# Mutating a minibinder against the trigger factor PPIase domain

The target was the FKBP-type PPIase domain of trigger factor from Streptococcus equi subsp. zooepidemicus.

Target sequence: GDTVVIDFVGSVDGVEFDGGKGDNFSLELGSGQFIPGFEEQLVGAKAGDTVEVNVTFPENYQAEDLAGKAAKFVTTVHEVKAKEVP

Starting binder sequence: MVRRLADLFSRKQIAAIGIMTERGAKRYIRRSLRRRGIRVSDRMIERVFRELIRRFERMMRAQ

A model of the two together, with the target as the first chain:
């Protein structure tokens, strides 16, 4: 899939956390790098879009404080690169 | 040694690790260390991963 360059600000239960801020992170959509549901919500996004990505961490997630919790990532898309050019 | 390796990761990298799958995070950690010329065992990768997740959780709780 496409590669997006994003900023994100994460919150859990409406509380932003300092460790939940990323900038200029390159993510290949469909790679399976991020938890399920995150990448899917960025499919079709365009440069300049801000997307509210809502995910729920798996119950068996290694970070016990996150396991089973809903999180929101306000994600700004800076760039979309088509990685797979046939 | 785990702390030294974990200290190489910025807060922004820790944030990204905290939203990765375990497998994805370990692969990312290994790649990041390899760029710095550091080759470590699978056990060390697991320890570094656990330390980074612990730091991520503390960042969550701090605000």
């Amino acid at each position: 899939g496409d590669t997006v360059v994003i900023d994100f600000v994460g919150s859990v239960d409406g509380v932003e956390f300092d460790g939940g801020k990323g900038d200029n992170f390159s993510l290949e959509l469909g790679s399976g790098q991020f938890i399920p549901g995150f990448e899917e919500q960025l499919v079709g996004a365009k440069a300049g879009d801000t997307v509210e990505v809502n995910v729920t961490f798996p119950e068996n997630y290694q970070a016990e404080d996150l396991a089973g919790k809903a999180a929101k990532f306000v994600t700004t898309v800076h760039e979309v690169k088509a990685k797979e050019v046939p | 040694m785990v702390r030294r390796l974990a200290d190489l990761f910025s807060r922004k990298q820790i944030a990204a690790i905290g939203i990765m799958t375990e497998r994805g995070a370990k692969r990312y950690i290994r790649r990041s260390l390899r760029r710095r010329g550091i080759r470590v065992s699978d056990r060390m990768i697991e320890r570094v991963f656990r330390e980074l997740i612990r730091r991520f959780e503390r960042m969550m709780r701090a605000q």

All structures and binding effects here were computed rather than measured, so experiments might show something different.

## 1. Positions 17 and 22

The first round changed the binder from I to V at position 17 and E to D at position 22. I17 had grazed target Y61, while E22 had leaned on target Q62 and hydrogen-bonded to it. This variant was predicted to bind about as tightly as the starting design, which remained the reference. V17 still grazed Y61, and the shorter D22 kept only the hydrogen bond, so the extra length of the old side chains seemed to matter little.

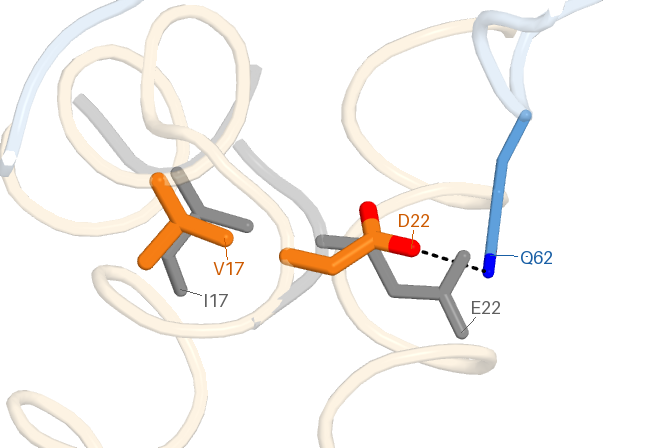
The mutations E to D at position 22 and I to V at position 17 are shown with target Q62, with old side chains gray, new ones orange and target residues blue. Only one of the repeated predictions is pictured each time, with dashes for its possible hydrogen bonds; the text follows the consensus of the predictions, so the two can differ.

## 2. Positions 12 and 22

The mutations were K to S at position 12, where the lysine had a salt bridge with target D23, and E to K at position 22, beside target Q62. The variant gave a predicted affinity gain and became the reference. S12 hydrogen-bonded to both the backbone and side chain of target D23 and sat against target G22, while K22 only brushed Q62. Binder A15 also reached target F8. A small hydroxyl may have let the helix settle closer, although the charge reversal at 22 could also have helped this acidic target accept the binder.

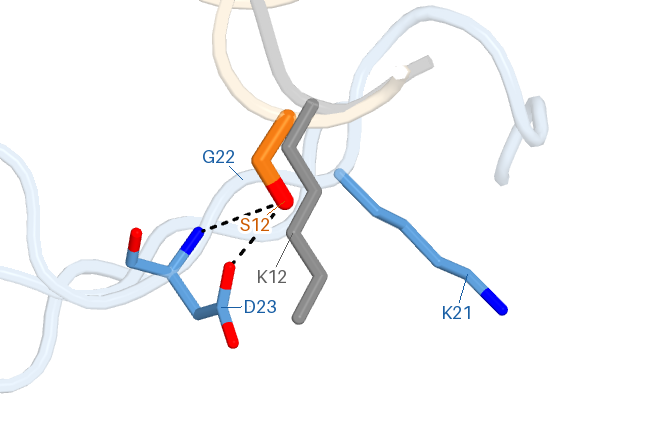
K to S at position 12 is shown with target K21, G22 and D23.

## 3. Positions 12 and 19

Next came S to W at position 12, the partner of target D23, and I to M at position 19, which lay among target F8, F34, F38 and F73. I would call the pair a loss for predicted binding, and the reference stood. M19 kept the isoleucine's contacts. W12 spread over target K21, G22 and D23 without the serine's hydrogen bonds, and binder A15 lost its contacts. Bulk at 12 was a plausible cause, but the methionine was not tested alone.

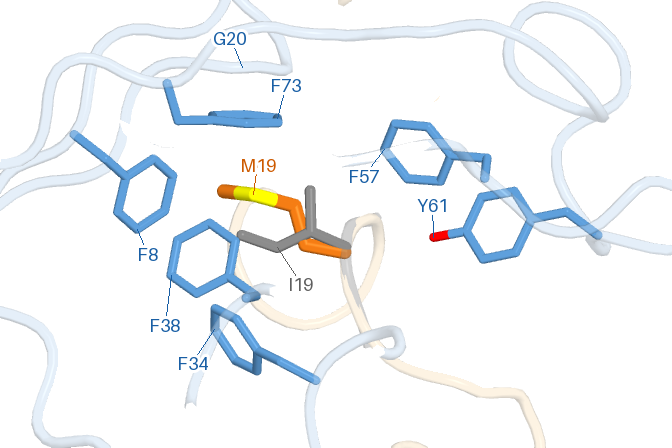
I to M at position 19 is shown with target F8, G20, F34, F38, F57, Y61 and F73.

## 4. Position 56

This round made one mutation, F to H at position 56, in the last helix. The phenylalanine had rested on target F17, G19, A63 and L66. Relative to the reference, the mutation strengthened the predicted association, and it was carried forward. H56 touched less surface but hydrogen-bonded to the backbone of target G19, and binder I17 gained a backbone hydrogen bond to target Y61. A ring with polar atoms probably suited the exposed backbone of this target loop.

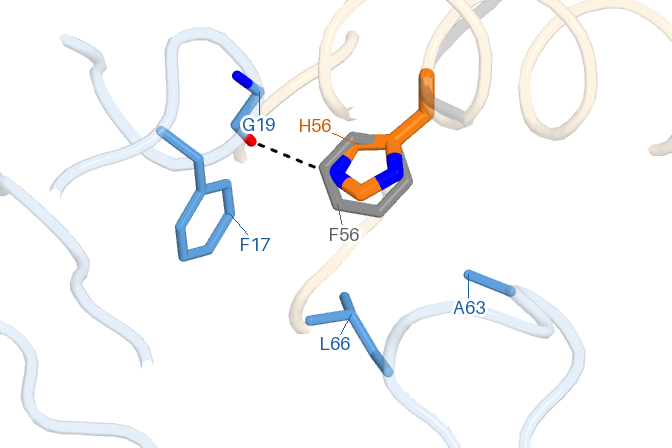
F to H at position 56 is shown with target F17, G19, A63 and L66.

## 5. Positions 18, 49, 53 and 57

The mutations were G to P at position 18, F to L at 49, I to R at 53 and E to D at 57. The G18 backbone had bonded to target Y61, F49 and I53 had met target Q62, and E57 had reached target A63 and E64. With these changes, the binder appeared in the model to bind far less tightly, and they were dropped. P18 touched Y61 without the hydrogen bond, R53 stayed on Q62, and L49 and D57 lost steady contact. Proline has no backbone NH and may have disturbed the local bonding, though the blame could not be assigned.

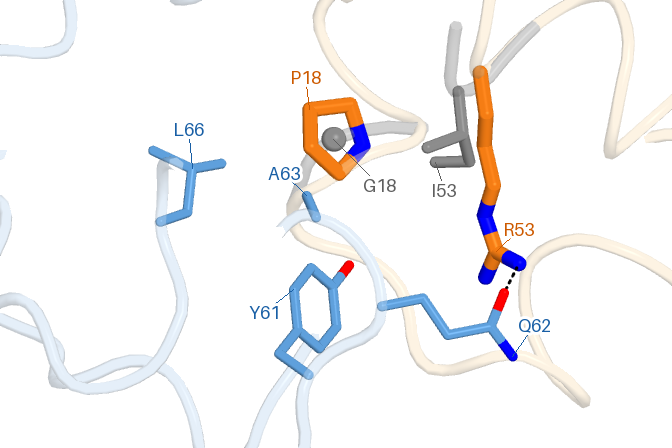
G to P at position 18 and I to R at position 53 are shown with target Y61, Q62, A63 and L66.

## 6. Position 16

The mutation was A to V at position 16, where the methyl group had faced target F8 and F25. This binder was predicted to hold the target much more loosely, so alanine stayed. V16 added target F34, but binder S12, A15 and I17 each lost a contact. The larger side chain probably shifted the helix out of its close fit.

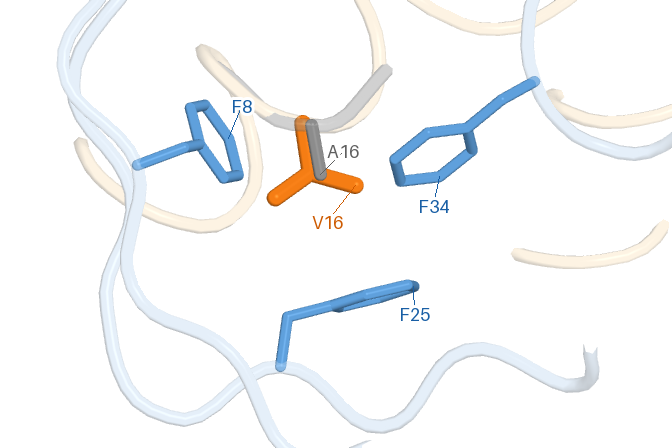
A to V at position 16 is shown with target F8, F25 and F34.

## 7. Positions 18 and 49

This round combined G to Y at position 18, next to target Y61, with F to M at position 49, which had rested on target Q62. The result was a large predicted affinity loss, and neither was kept. Y18 retained its backbone bond and reached target A63 and L66, but M49 no longer held Q62 and binder I17 lost its bond to Y61. As in round 5, crowding at 18 and removal of the ring at 49 were both possible causes.

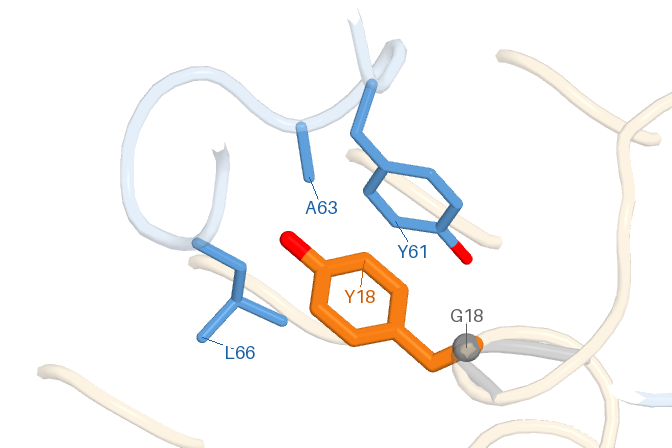
G to Y at position 18 is shown with target Y61, A63 and L66.

## 8. Position 19

The single mutation was I to H at position 19. The isoleucine had occupied the target's phenylalanine pocket, with backbone bonds to target I35 and Y61. I would rate this a severe setback for predicted binding, and the reference was unchanged. The complex could no longer be modelled reliably. Histidine's polar atoms probably lacked partners in this greasy pocket, unlike at position 56.

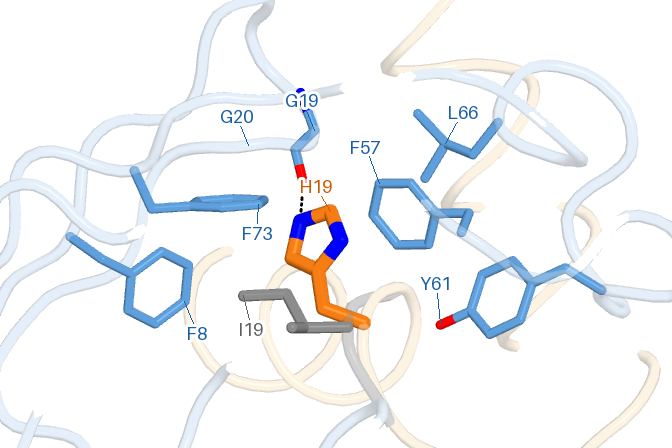
I to H at position 19 is shown with target F8, G19, G20, F57, Y61, L66 and F73.

## 9. Positions 15, 19, 49 and 53

The mutations were A to G at position 15, I to E at 19, F to S at 49 and I to T at 53. A15 had touched target F8, I19 had filled the pocket, and the other two had met target Q62. Together they greatly weakened the predicted association and were discarded. No dependable binding arrangement emerged. Burying a carboxylate among phenylalanines would be costly, but every change here also removed nonpolar surface.

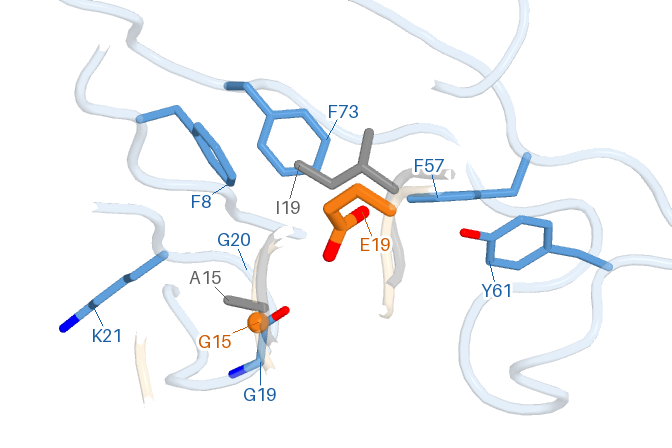
I to E at position 19 and A to G at position 15 are shown with target F8, G19, G20, K21, F57, Y61 and F73.

## 10. Position 21

The mutation was T to P at position 21, a loop residue whose backbone had paired with that of target Q33. With proline, the modelled binder appeared to bind far less tightly, and threonine was retained. P21 leaned on target F34 and I35, but the pairing vanished, as did the bonds from binder I17 and I19 to target Y61. The rigid ring, unable to donate a hydrogen bond, likely displaced the neighboring backbone.

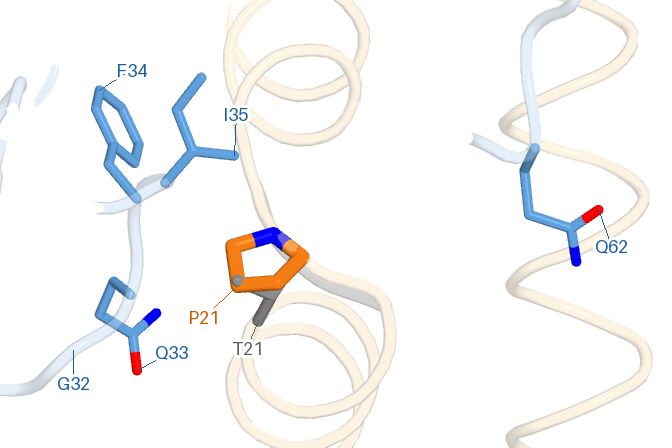
T to P at position 21 is shown with target G32, Q33, F34, I35 and Q62.

## 11. Position 16

This round tried A to W at position 16, opposite target F8 and F25. The binder was predicted to bind more loosely, and the reference stood. W16 covered a broad patch, including target I6, D7 and F34, and bonded to the backbone of target D23. As with valine, binder S12 left target G22 and binder I17 lost its bond to target Y61. The added surface may have partly offset a disturbed fit, which would explain why tryptophan cost less than valine.

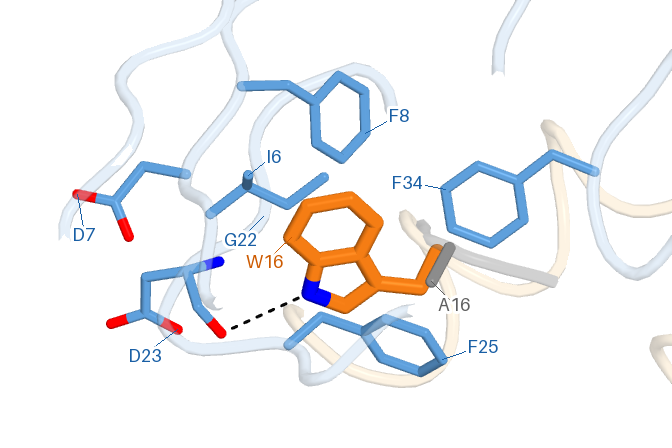
A to W at position 16 is shown with target I6, D7, F8, G22, D23, F25 and F34.

## 12. Positions 20 and 22

The mutations were M to N at position 20, which had lain across target F25, Q33 and F34, and K to R at position 22, at the edge of target Q62. The variant showed a steep loss in predicted affinity and was set aside. N20 hydrogen-bonded to Q33 but no longer reached F25, while R22 remained peripheral. Losing methionine's long nonpolar side chain was the likelier cause, though it was not isolated.

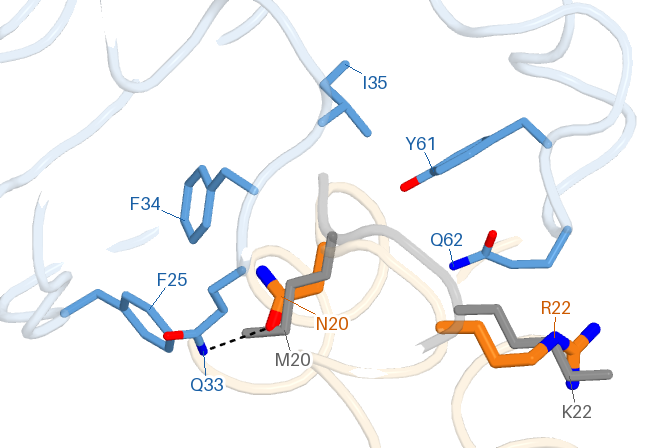
M to N at position 20 and K to R at position 22 are shown with target F25, Q33, F34, I35, Y61 and Q62.

## 13. Positions 57 and 60

Here the mutations were E to Q at position 57 and M to T at position 60. E57 had contacted target A63 and the backbone of target E64, and M60 had touched target F17, D65 and L66. I would call the pair a win for predicted binding, and it became the reference. Q57 kept only A63 and T60 only F17, while binder M59 and R61 gained packing against target D18 and D65, respectively. Removing a negative charge near E64 and D65 may have helped, as may the smaller side chain at 60.

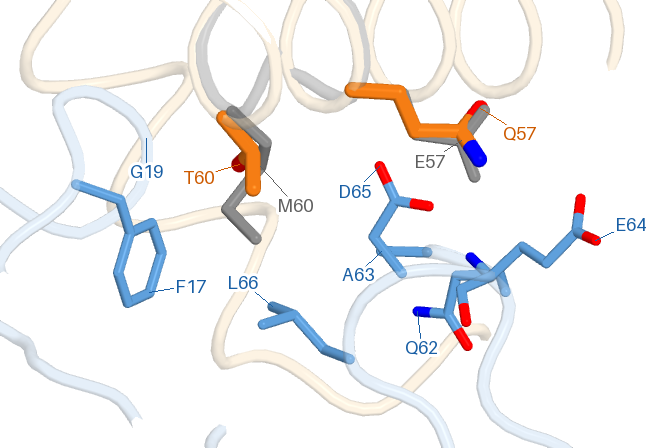
M to T at position 60 and E to Q at position 57 are shown with target F17, G19, Q62, A63, E64, D65 and L66.

## 14. Positions 24 and 46

The mutations were G to H at position 24, which had skimmed target Q33, and E to R at position 46, which had no lasting target contact. Relative to the reference, they left the predicted association essentially unaltered and were not adopted. H24 settled against target G32 and Q33 and bonded to the G32 backbone, while R46 stayed clear. Binder A16 lost target F8, so the gain and loss may have cancelled.

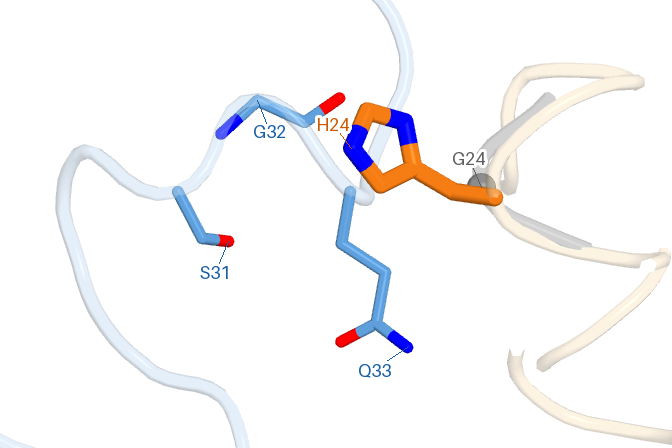
G to H at position 24 is shown with target S31, G32 and Q33.

## 15. Positions 19, 22, 49 and 57

This round introduced I to Y at position 19, K to Y at 22, F to H at 49 and Q to I at 57. I19 had sat in the pocket, K22 and F49 by target Q62, and Q57 on target A63. With these, the binder was expected to bind much less tightly, so the reference remained. Its placement on the target was uncertain. Tyrosine may have been too large or polar for the pocket, but the other mutations could have contributed.

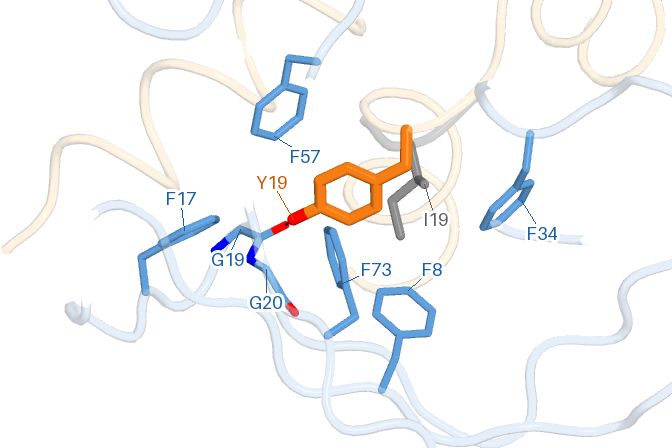
I to Y at position 19 is shown with target F8, F17, G19, G20, F34, F57 and F73.

## 16. Positions 24, 46, 53 and 62

G to H at position 24 and E to R at 46 returned, joined by I to L at 53 and A to S at 62. G24 had skimmed target Q33 and I53 had met target Q62, while the other two had no stable contact. This binder was predicted to bind more tightly and became the reference. H24 behaved as before, L53 stayed on Q62, binder K22 now also rested there, and R46 and S62 remained off the target. Comparison with round 14 pointed to L53 or S62, perhaps in concert with the other pair. Leucine may have improved the fit around Q62, but the contacts did not settle this.

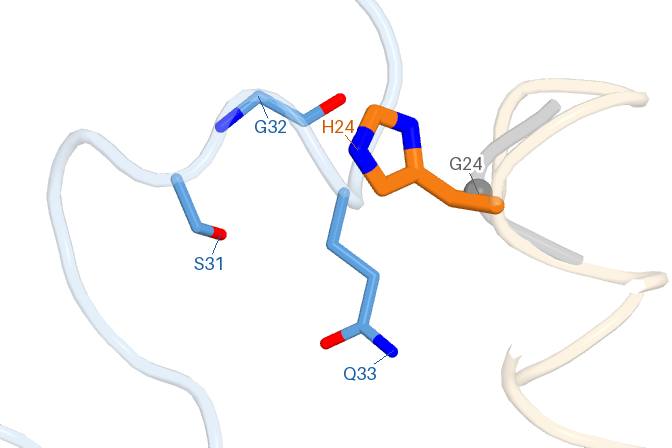
G to H at position 24 is shown with target S31, G32 and Q33.

## 17. Positions 17, 19, 22 and 56

The mutations were I to Y at position 17, I to R at 19, K to N at 22 and H to N at 56. The old residues had engaged target Y61, the pocket, target Q62 and target G19, respectively. The variant suffered a large predicted affinity loss and was rejected. The model found no trustworthy way to seat it. A charged arginine in the nonpolar pocket was the chief suspect, although it did not act alone.

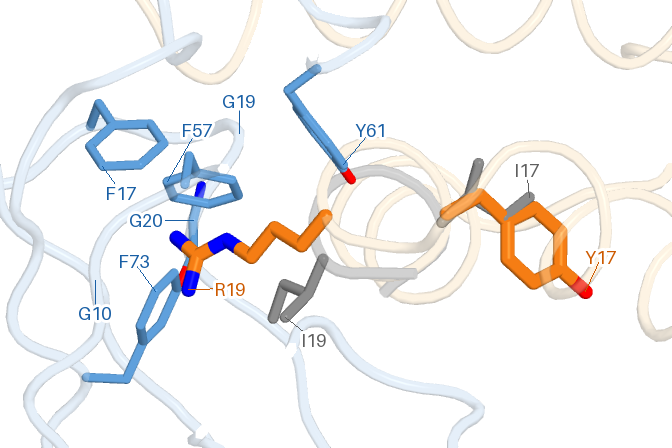
I to R at position 19 and I to Y at position 17, laid onto the earlier design's pose, are shown with target G10, F17, G19, G20, F57, Y61 and F73.

## What the predictions favored

The best design came from round 16 and carried the mutations of rounds 2, 4, 13 and 16. It was predicted to bind far better than the start, with a confidently modelled interface.

Final binder sequence: MVRRLADLFSRSQIAAIGIMTKRHAKRYIRRSLRRRGIRVSDRMIRRVFRELLRRHQRMTRSQ

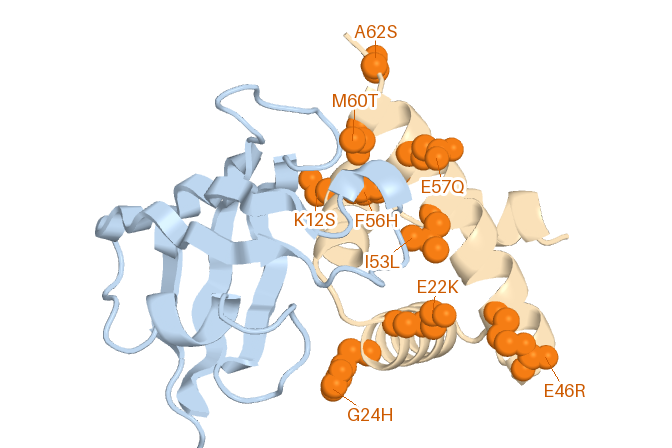
The final complex is shown with the target pale blue, the binder pale orange and side chains that differ from the start as orange spheres.

The predictions favored a binder anchored by isoleucine at 19, among target F8, F34, F38 and F73, and surrounded by backbone hydrogen bonds from positions 17 to 21 to target Q33, I35, Y61 and Q62. The preferred designs kept alanine at 16, glycine at 18 and methionine at 20, with phenylalanine at 49 and leucine at 53 against target Q62.

At the rim, they favored polar side chains able to bond to the target backbone, namely histidine at 56 and, in combination, serine at 12. Glutamine at 57 and threonine at 60 were favored as a pair, while binder R11 and R61 supplied salt bridges to target acids.

They argued against polar or charged residues at 19, larger residues at 16 and proline at 21, and less conclusively against replacing G18, M20 or F49. Extra contacts alone did not improve predicted binding, especially when the backbone bonds to target Y61 were disturbed.